The target is a tail assembly chaperone from an unclassified member of the Caudoviricetes.

Target sequence: MSATETTEVQAQAPEILSREDALAKIFSAKPEHQDTVLFGVAVQLRNPTLEEVLDAQAQEDKKRAAVDMLIRYVFLPNGEKLFGEEHVESLLGLPFGKDLQDIQKAIMKLSGIEVKGDDKSQAEADPA

Starting minibinder: SEEEEEELKKMIPELMRIEAELERRVRESPEGSEERARLLRQLNIVSIFLEIYLAALIEEIEEEEEES

Predicted complex (target, then binder):
Amino acid sequence: MSATETTEVQAQAPEILSREDALAKIFSAKPEHQDTVLFGVAVQLRNPTLEEVLDAQAQEDKKRAAVDMLIRYVFLPNGEKLFGEEHVESLLGLPFGKDLQDIQKAIMKLSGIEVKGDDKSQAEADPA
Amino acid sequence: SEEEEEELKKMIPELMRIEAELERRVRESPEGSEERARLLRQLNIVSIFLEIYLAALIEEIEEEEEES
């Protein structure tokens, strides 16, 4: 071992992992996420998987695409998806109010879309 | 319902503006680039949300008609 191999002290130089450890690390890679609340339930928004992005490009039915957006982006804090295909009709029945609108704004933010209406101080809610 | 209408009326013009901006950026981006693919995904998201907001506004108008 030459003295030039003292990288162990450095900022955690990449280690050669066993196959099992490498797979676990890659498949547990943390996507960017945003913690939020949906109808009083703590949830996480995460970017979709590669397959989901490809499927979204193929979907022409906008009603189904809207539901698919919720299925793909919304997770429990533990990383499990909250919604699945069995919930499509229930999701279509959700009231479209502040809770869903806040989720949609958060999805846009997570996706890199800038929304001017994001500034709530712009609303003139004080003329009483 | 009045609060819901005001929120919808606020967000629809903003989503339309964002959609137009994204459409412009897509046209200016190189074909086949990763940037263009990203912009198209963003455009798809905005288009879906705009559709939902418009449908919600129509639903609010129909509820007012049912009241009478």

All structures and changes in binding described here are computed, not measured.

The first mutant, A56L in the binder's second helix, is disfavored by the calculation. A56 rests against target F96, and with leucine there the complex can no longer be modelled reliably. There may be room for a methyl group beside that ring but not for a longer, branched chain. The starting design remains the reference, the best design so far, on which each new mutant is built.

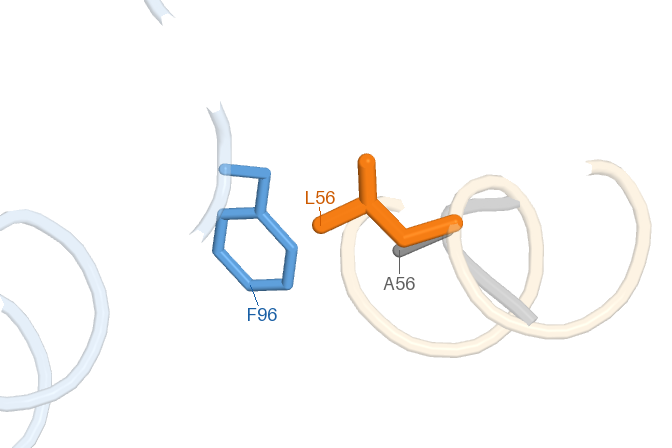
A56L laid onto the earlier design's pose beside target F96, with the old side chain gray, the new one orange and the target blue. Each close-up shows one of several predicted models, with close polar atoms joined by dashes; the text follows the consensus of the predictions, so the two can differ.

R41H, also in helix 2, is predicted to be helpful. Arginine lies against target V53; histidine keeps that contact and adds a hydrogen bond to target Y73. The compact ring plausibly holds a nitrogen within reach of the tyrosine hydroxyl. In helix 1, binder K10 and M11 also gain contacts with target G117 and V115, respectively. This mutant becomes the reference.

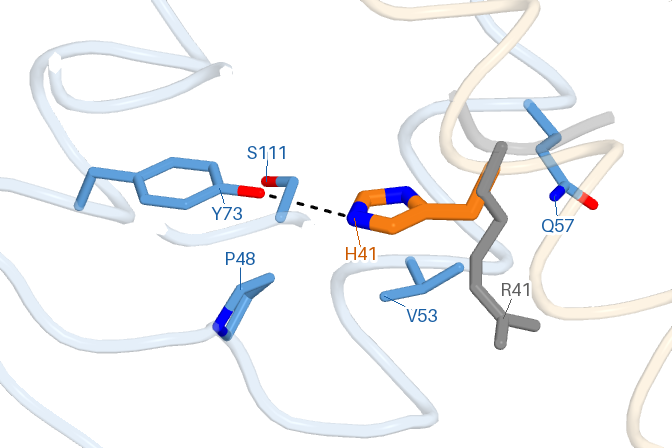
R41H among target P48, V53, Q57, Y73 and S111.

The calculation strongly disfavors the helix 2 pair N44E and S47T. Two hydrogen bonds disappear, from N44 to the backbone of target A56 and from S47 to target K62. A new salt bridge between binder E51 and target K62 apparently cannot compensate. Glutamate lacks asparagine's hydrogen-bond donor, which may matter here, but the two effects cannot be separated.

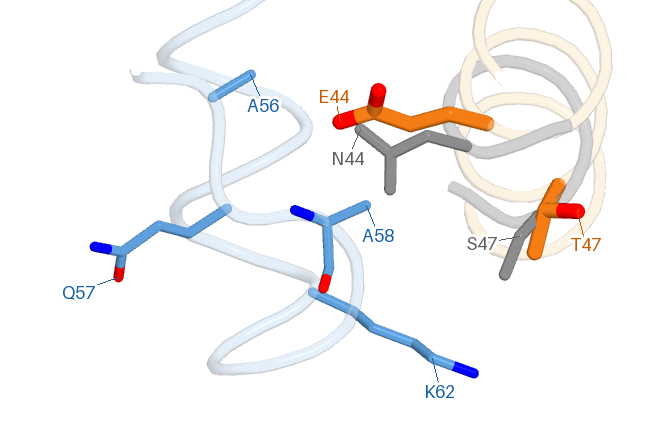
N44E and S47T with target A56, Q57, A58 and K62.

I52F, in helix 2, is predicted to be harmful. Phenylalanine meets target A66 and F96 just as isoleucine does, yet binder K10, M11 and E14 lose contacts with the target loop from V115 to G117. The larger ring may shift the binder enough to disturb the other helix.

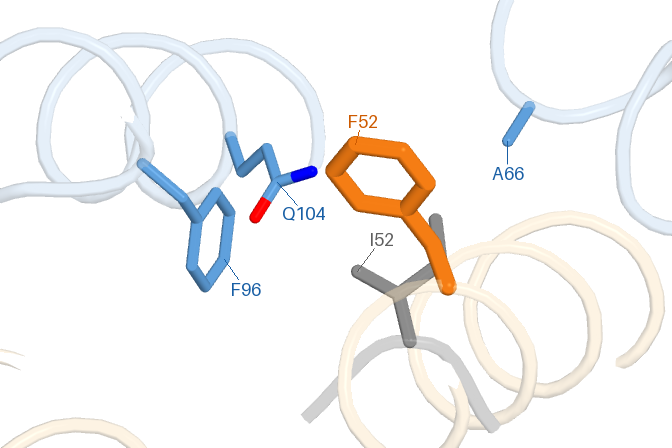
I52F near target A66, F96 and Q104.

At the same position, I52Y is strongly disfavored. Tyrosine keeps target A66 but loses F96. Binder K10 and M11 again lose loop contacts, and H41 loses its hydrogen bond to target Y73. Both aromatic rings seem too bulky here, and a hydroxyl is probably a further burden in a nonpolar spot.

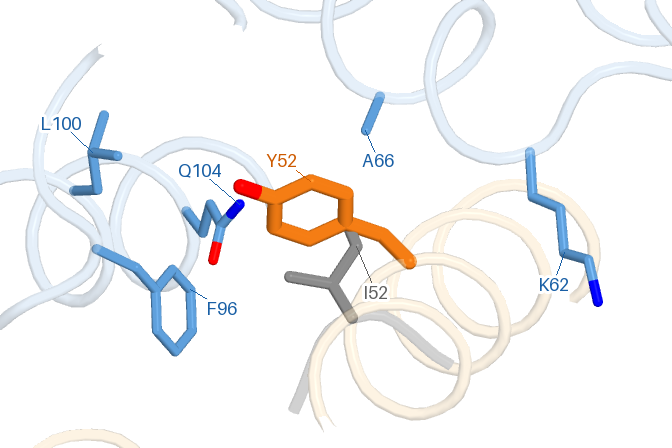
I52Y with target K62, A66, F96, L100 and Q104.

Combining L15I in helix 1 with A56P in helix 2 is predicted to be very harmful. Residue 15 trades target M108 for V115, and proline only grazes target F96. Binder E7 loses its salt bridge to target K105, and F49 its contact with target M69, though new contacts form at target Q57 and K98. Proline tends to distort helices, but either substitution could drive this rearrangement.

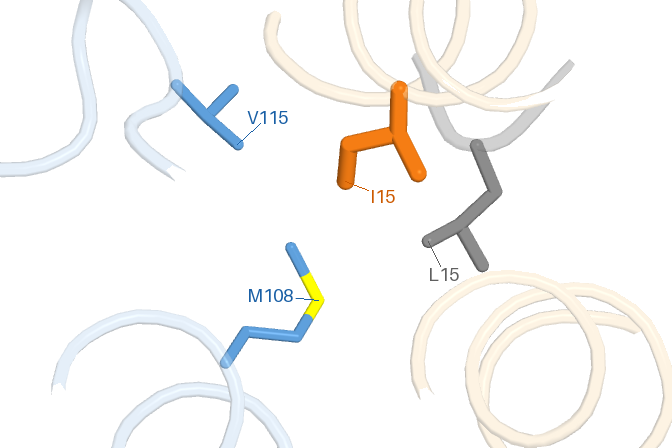
L15I beside target M108 and V115.

E4R in helix 1 together with E51L in helix 2 is disfavored. Residue 4 only skims the target near F96 in either form, and residue 51 stays against target K62, so the contacts explain little. Removing negative charge near target K98 and K62 is one possible cost.

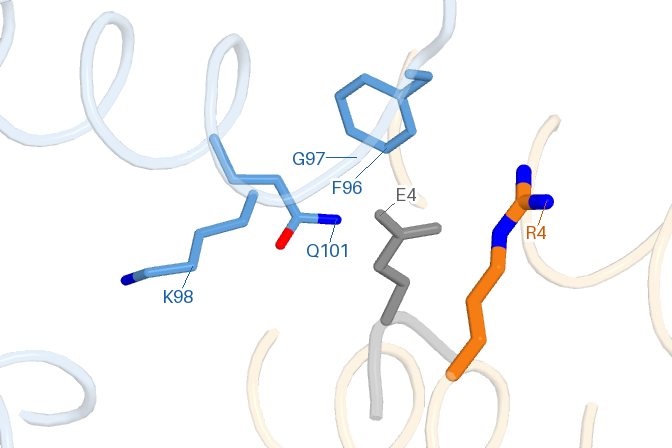
E4R near target F96, G97, K98 and Q101.

K10A, in helix 1, is predicted to be harmless. Lysine touches target G117 and hydrogen-bonds to its backbone, whereas alanine makes no lasting contact. Even a hydrogen bond can apparently count for little, perhaps because this one joins a flexible side chain to a loop. With no gain, the reference keeps K10.

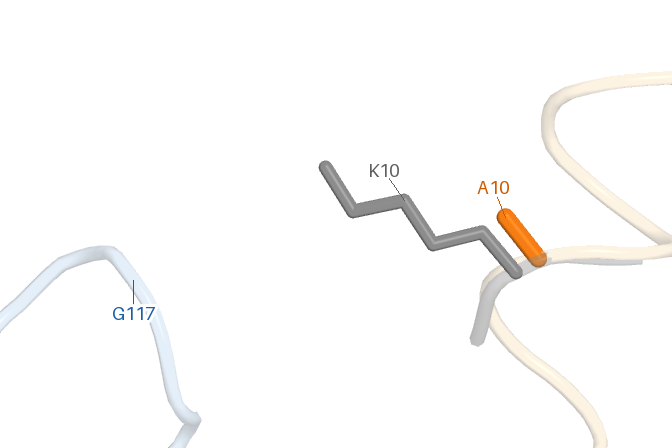
K10A and target G117.

The calculation is indifferent to L40K in helix 2. Leucine and lysine alike just brush target Q57, which suggests an exposed position where a charge can stay in water. Binder K10 loses contact with target G117 at no evident cost. The substitution is not carried forward.

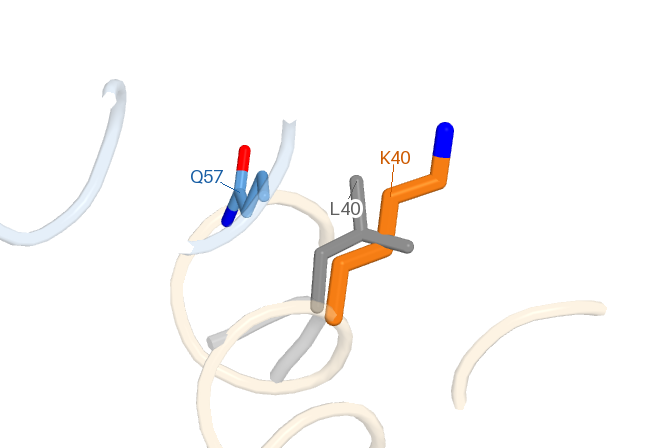
L40K beside target Q57.

R17Q in helix 1, paired with V46F in helix 2, is strongly disfavored by the calculation. In the reference, R17 has no consistent partner on the target, while V46 sits against target I113. The mutant cannot be placed on the target with any certainty, so its contacts are unknown. Crowding by a ring where a small valine used to fit is the likelier cause, although neither substitution is tested alone.

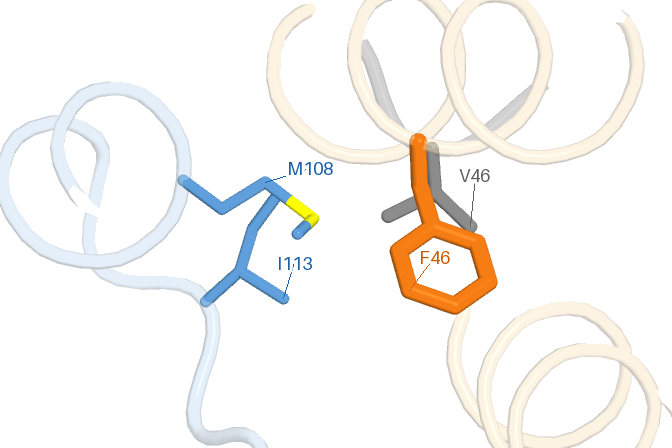
V46F with target M108 and I113.

M11Q, in helix 1, comes out as neutral in the calculation. Methionine lies along target K105 and V115, while glutamine makes only glancing contact with target Q101 and K105. The hydrogen bond from binder H41 to target Y73 goes too, a warning that this bond alone may not explain the benefit of R41H. The reference keeps M11.

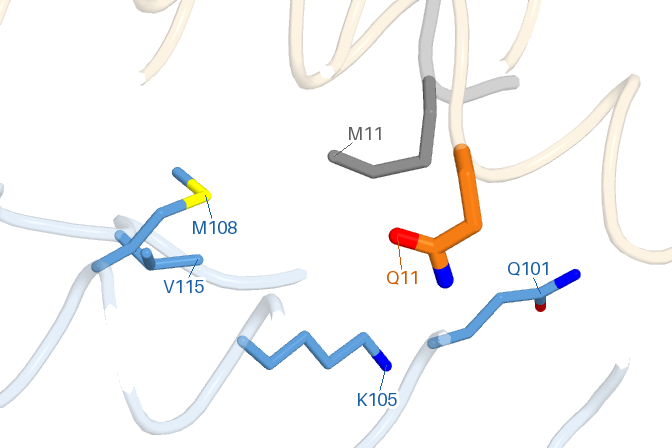
M11Q among target Q101, K105, M108 and V115.

L8M, one turn earlier in helix 1, is predicted to be harmful. Both side chains touch target F96, but binder K10 and E14 lose their contacts with target G117 and K116, respectively. Unbranched, flexible methionine may seat the helix against the ring less firmly than leucine does.

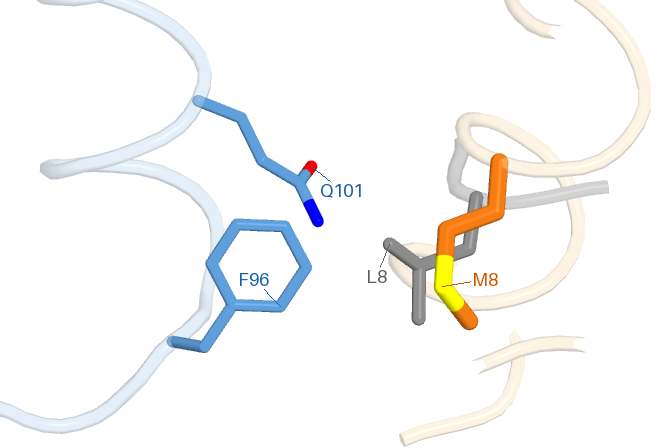
L8M beside target F96 and Q101.

L8I in helix 1 with I48T in helix 2 is favored by the calculation. Both positions keep their partners: target F96 for residue 8, and target A65, A66 and M69 for residue 48. Binder E7 gains a contact with target Q101, while K10 loses the one with target G117. Isoleucine may fit the ring more snugly, or the smaller threonine may let helix 2 settle closer, but the credit cannot be divided. Both substitutions pass into the new reference.

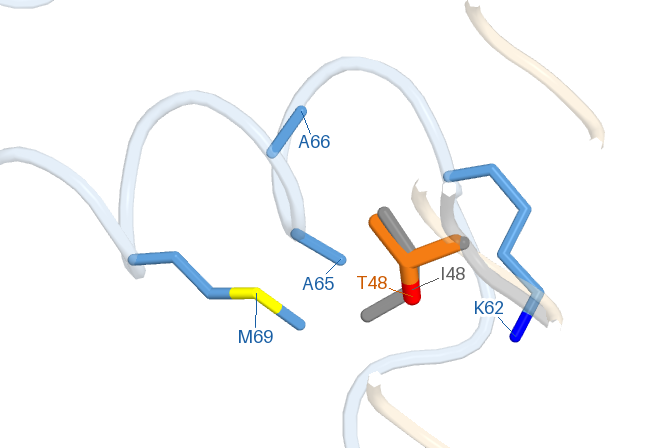
I48T with target K62, A65, A66 and M69.

F49V, in helix 2, is predicted to be harmless. Phenylalanine reaches target M69, Q104, I107 and M108, and valine keeps all of these except I107. Binder Y53 also loses contact with target Q101. An aromatic ring therefore seems dispensable at this central position, but with nothing gained the reference retains F49.

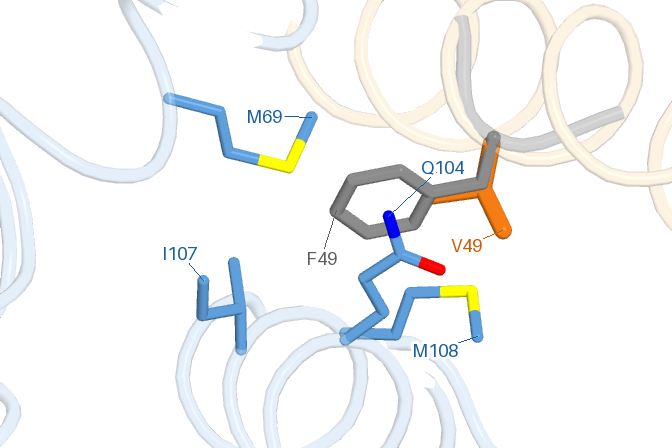
F49V among target M69, Q104, I107 and M108.

I45M, in the same helix, is predicted to be very harmful. Isoleucine touches target M69 and I113, and methionine extends to Y73, I107, M108 and S111 as well. Meanwhile binder E4 and Q42 lose hydrogen bonds to the backbone of target K98 and G112, respectively. The longer chain may wedge into an already filled space and push other parts out of position. Touching more of the target need not mean fitting it better.

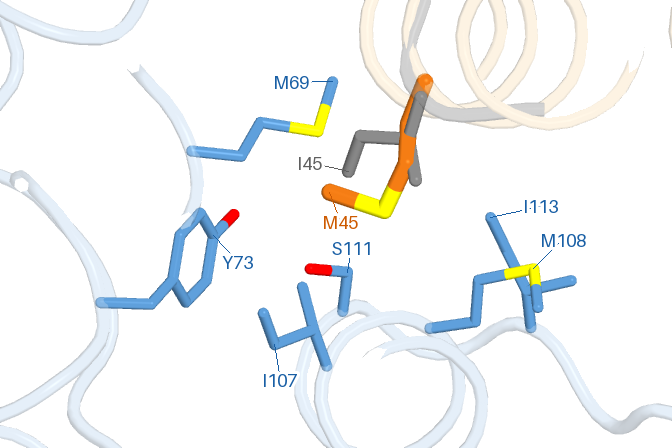
I45M surrounded by target M69, Y73, I107, M108, S111 and I113.

Back at position 49, F49M is disfavored by the calculation. Methionine preserves the contacts with target Q104, I107 and M108 but gives up M69. Since the tolerated valine keeps M69 and loses I107, target M69 may be the more important partner. The cost of holding a flexible chain still could also contribute.

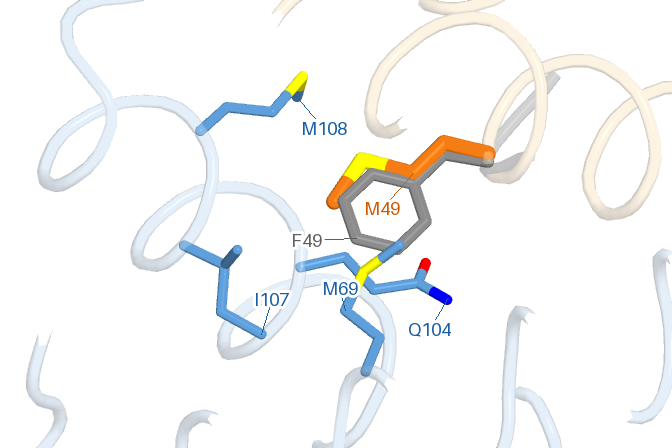
F49M with target M69, Q104, I107 and M108.

A37L, earlier in helix 2, is predicted to be helpful. Alanine makes no persistent contact, whereas leucine lightly touches target L50, V53, L54 and Q57. It may partly shield this largely nonpolar patch from water, though such faint contacts make that explanation tentative. This mutant becomes the reference.

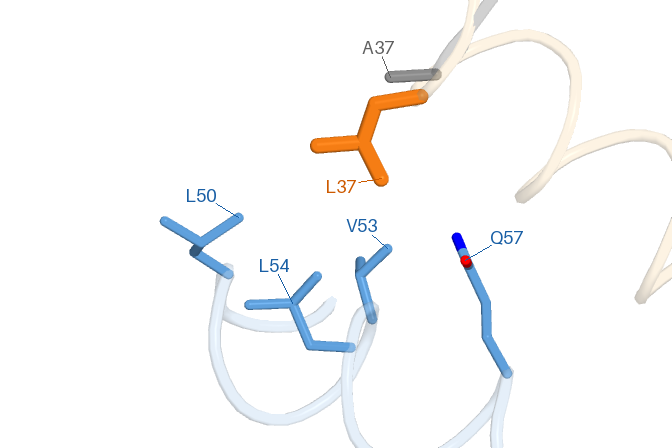
A37L near target L50, V53, L54 and Q57.

Y53I, in helix 2, is strongly disfavored by the calculation. Tyrosine spans target F96 and Q101, but isoleucine reaches only F96. Binder E7 and M11 lose contacts with target Q101 and V115, and new contacts by binder L37 and I45 evidently do not make up the difference. The long aromatic side chain may help brace both helices against the target.

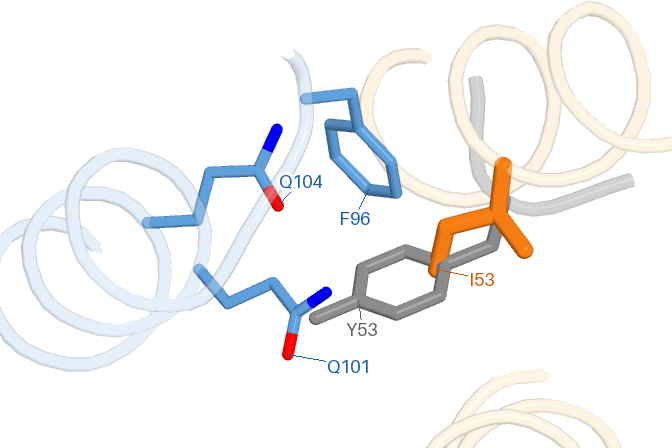
Y53I beside target F96, Q101 and Q104.

The best design overall is the A37L mutant, which also carries L8I, R41H and I48T. The calculation favors it far above the starting design, and its interface is predicted with confidence.

Final minibinder: SEEEEEEIKKMIPELMRIEAELERRVRESPEGSEERLRLLHQLNIVSTFLEIYLAALIEEIEEEEEES

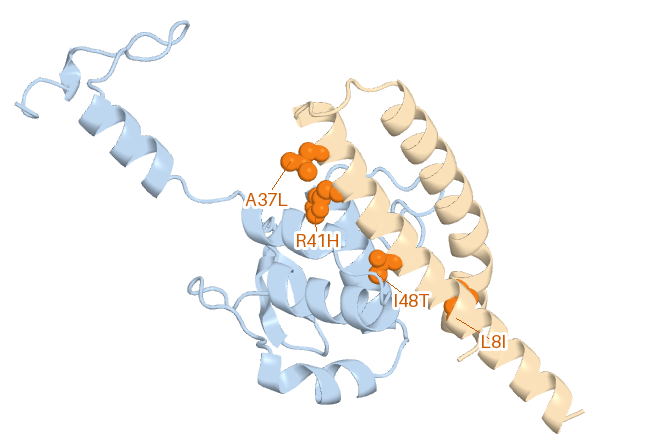
The whole final complex, with the target pale blue, the binder pale orange and the side chains that differ from the start as orange spheres.

The predictions favor a binder whose second helix lays a closely fitted, mostly nonpolar face across target A66, M69, F96, M108 and I113. On the binder, that means isoleucine at 45 and 52, tyrosine at 53, a small alanine at 56 and probably a compact valine at 46. Position 49 accepts phenylalanine or valine, both of which reach target M69. Toward target V53, histidine is preferred to arginine at 41, and leucine to alanine at 37. Helix 1 supports this face with a branched nonpolar residue at 8 against target F96 and leucine at 15 against target M108; isoleucine at 8 and threonine at 48 are favored as a pair.

Around this core, the calculation favors keeping binder N44 and S47 as hydrogen-bonding partners and E4 and E51 as acidic residues near target lysines, though that evidence comes from double mutants. Binder positions 10, 11 and 40 tolerate the substitutions tried. The changes to avoid, by these predictions, are aromatic rings at 52 and probably 46, leucine and probably proline at 56, isoleucine at 53, and methionine at 8, 45 or 49.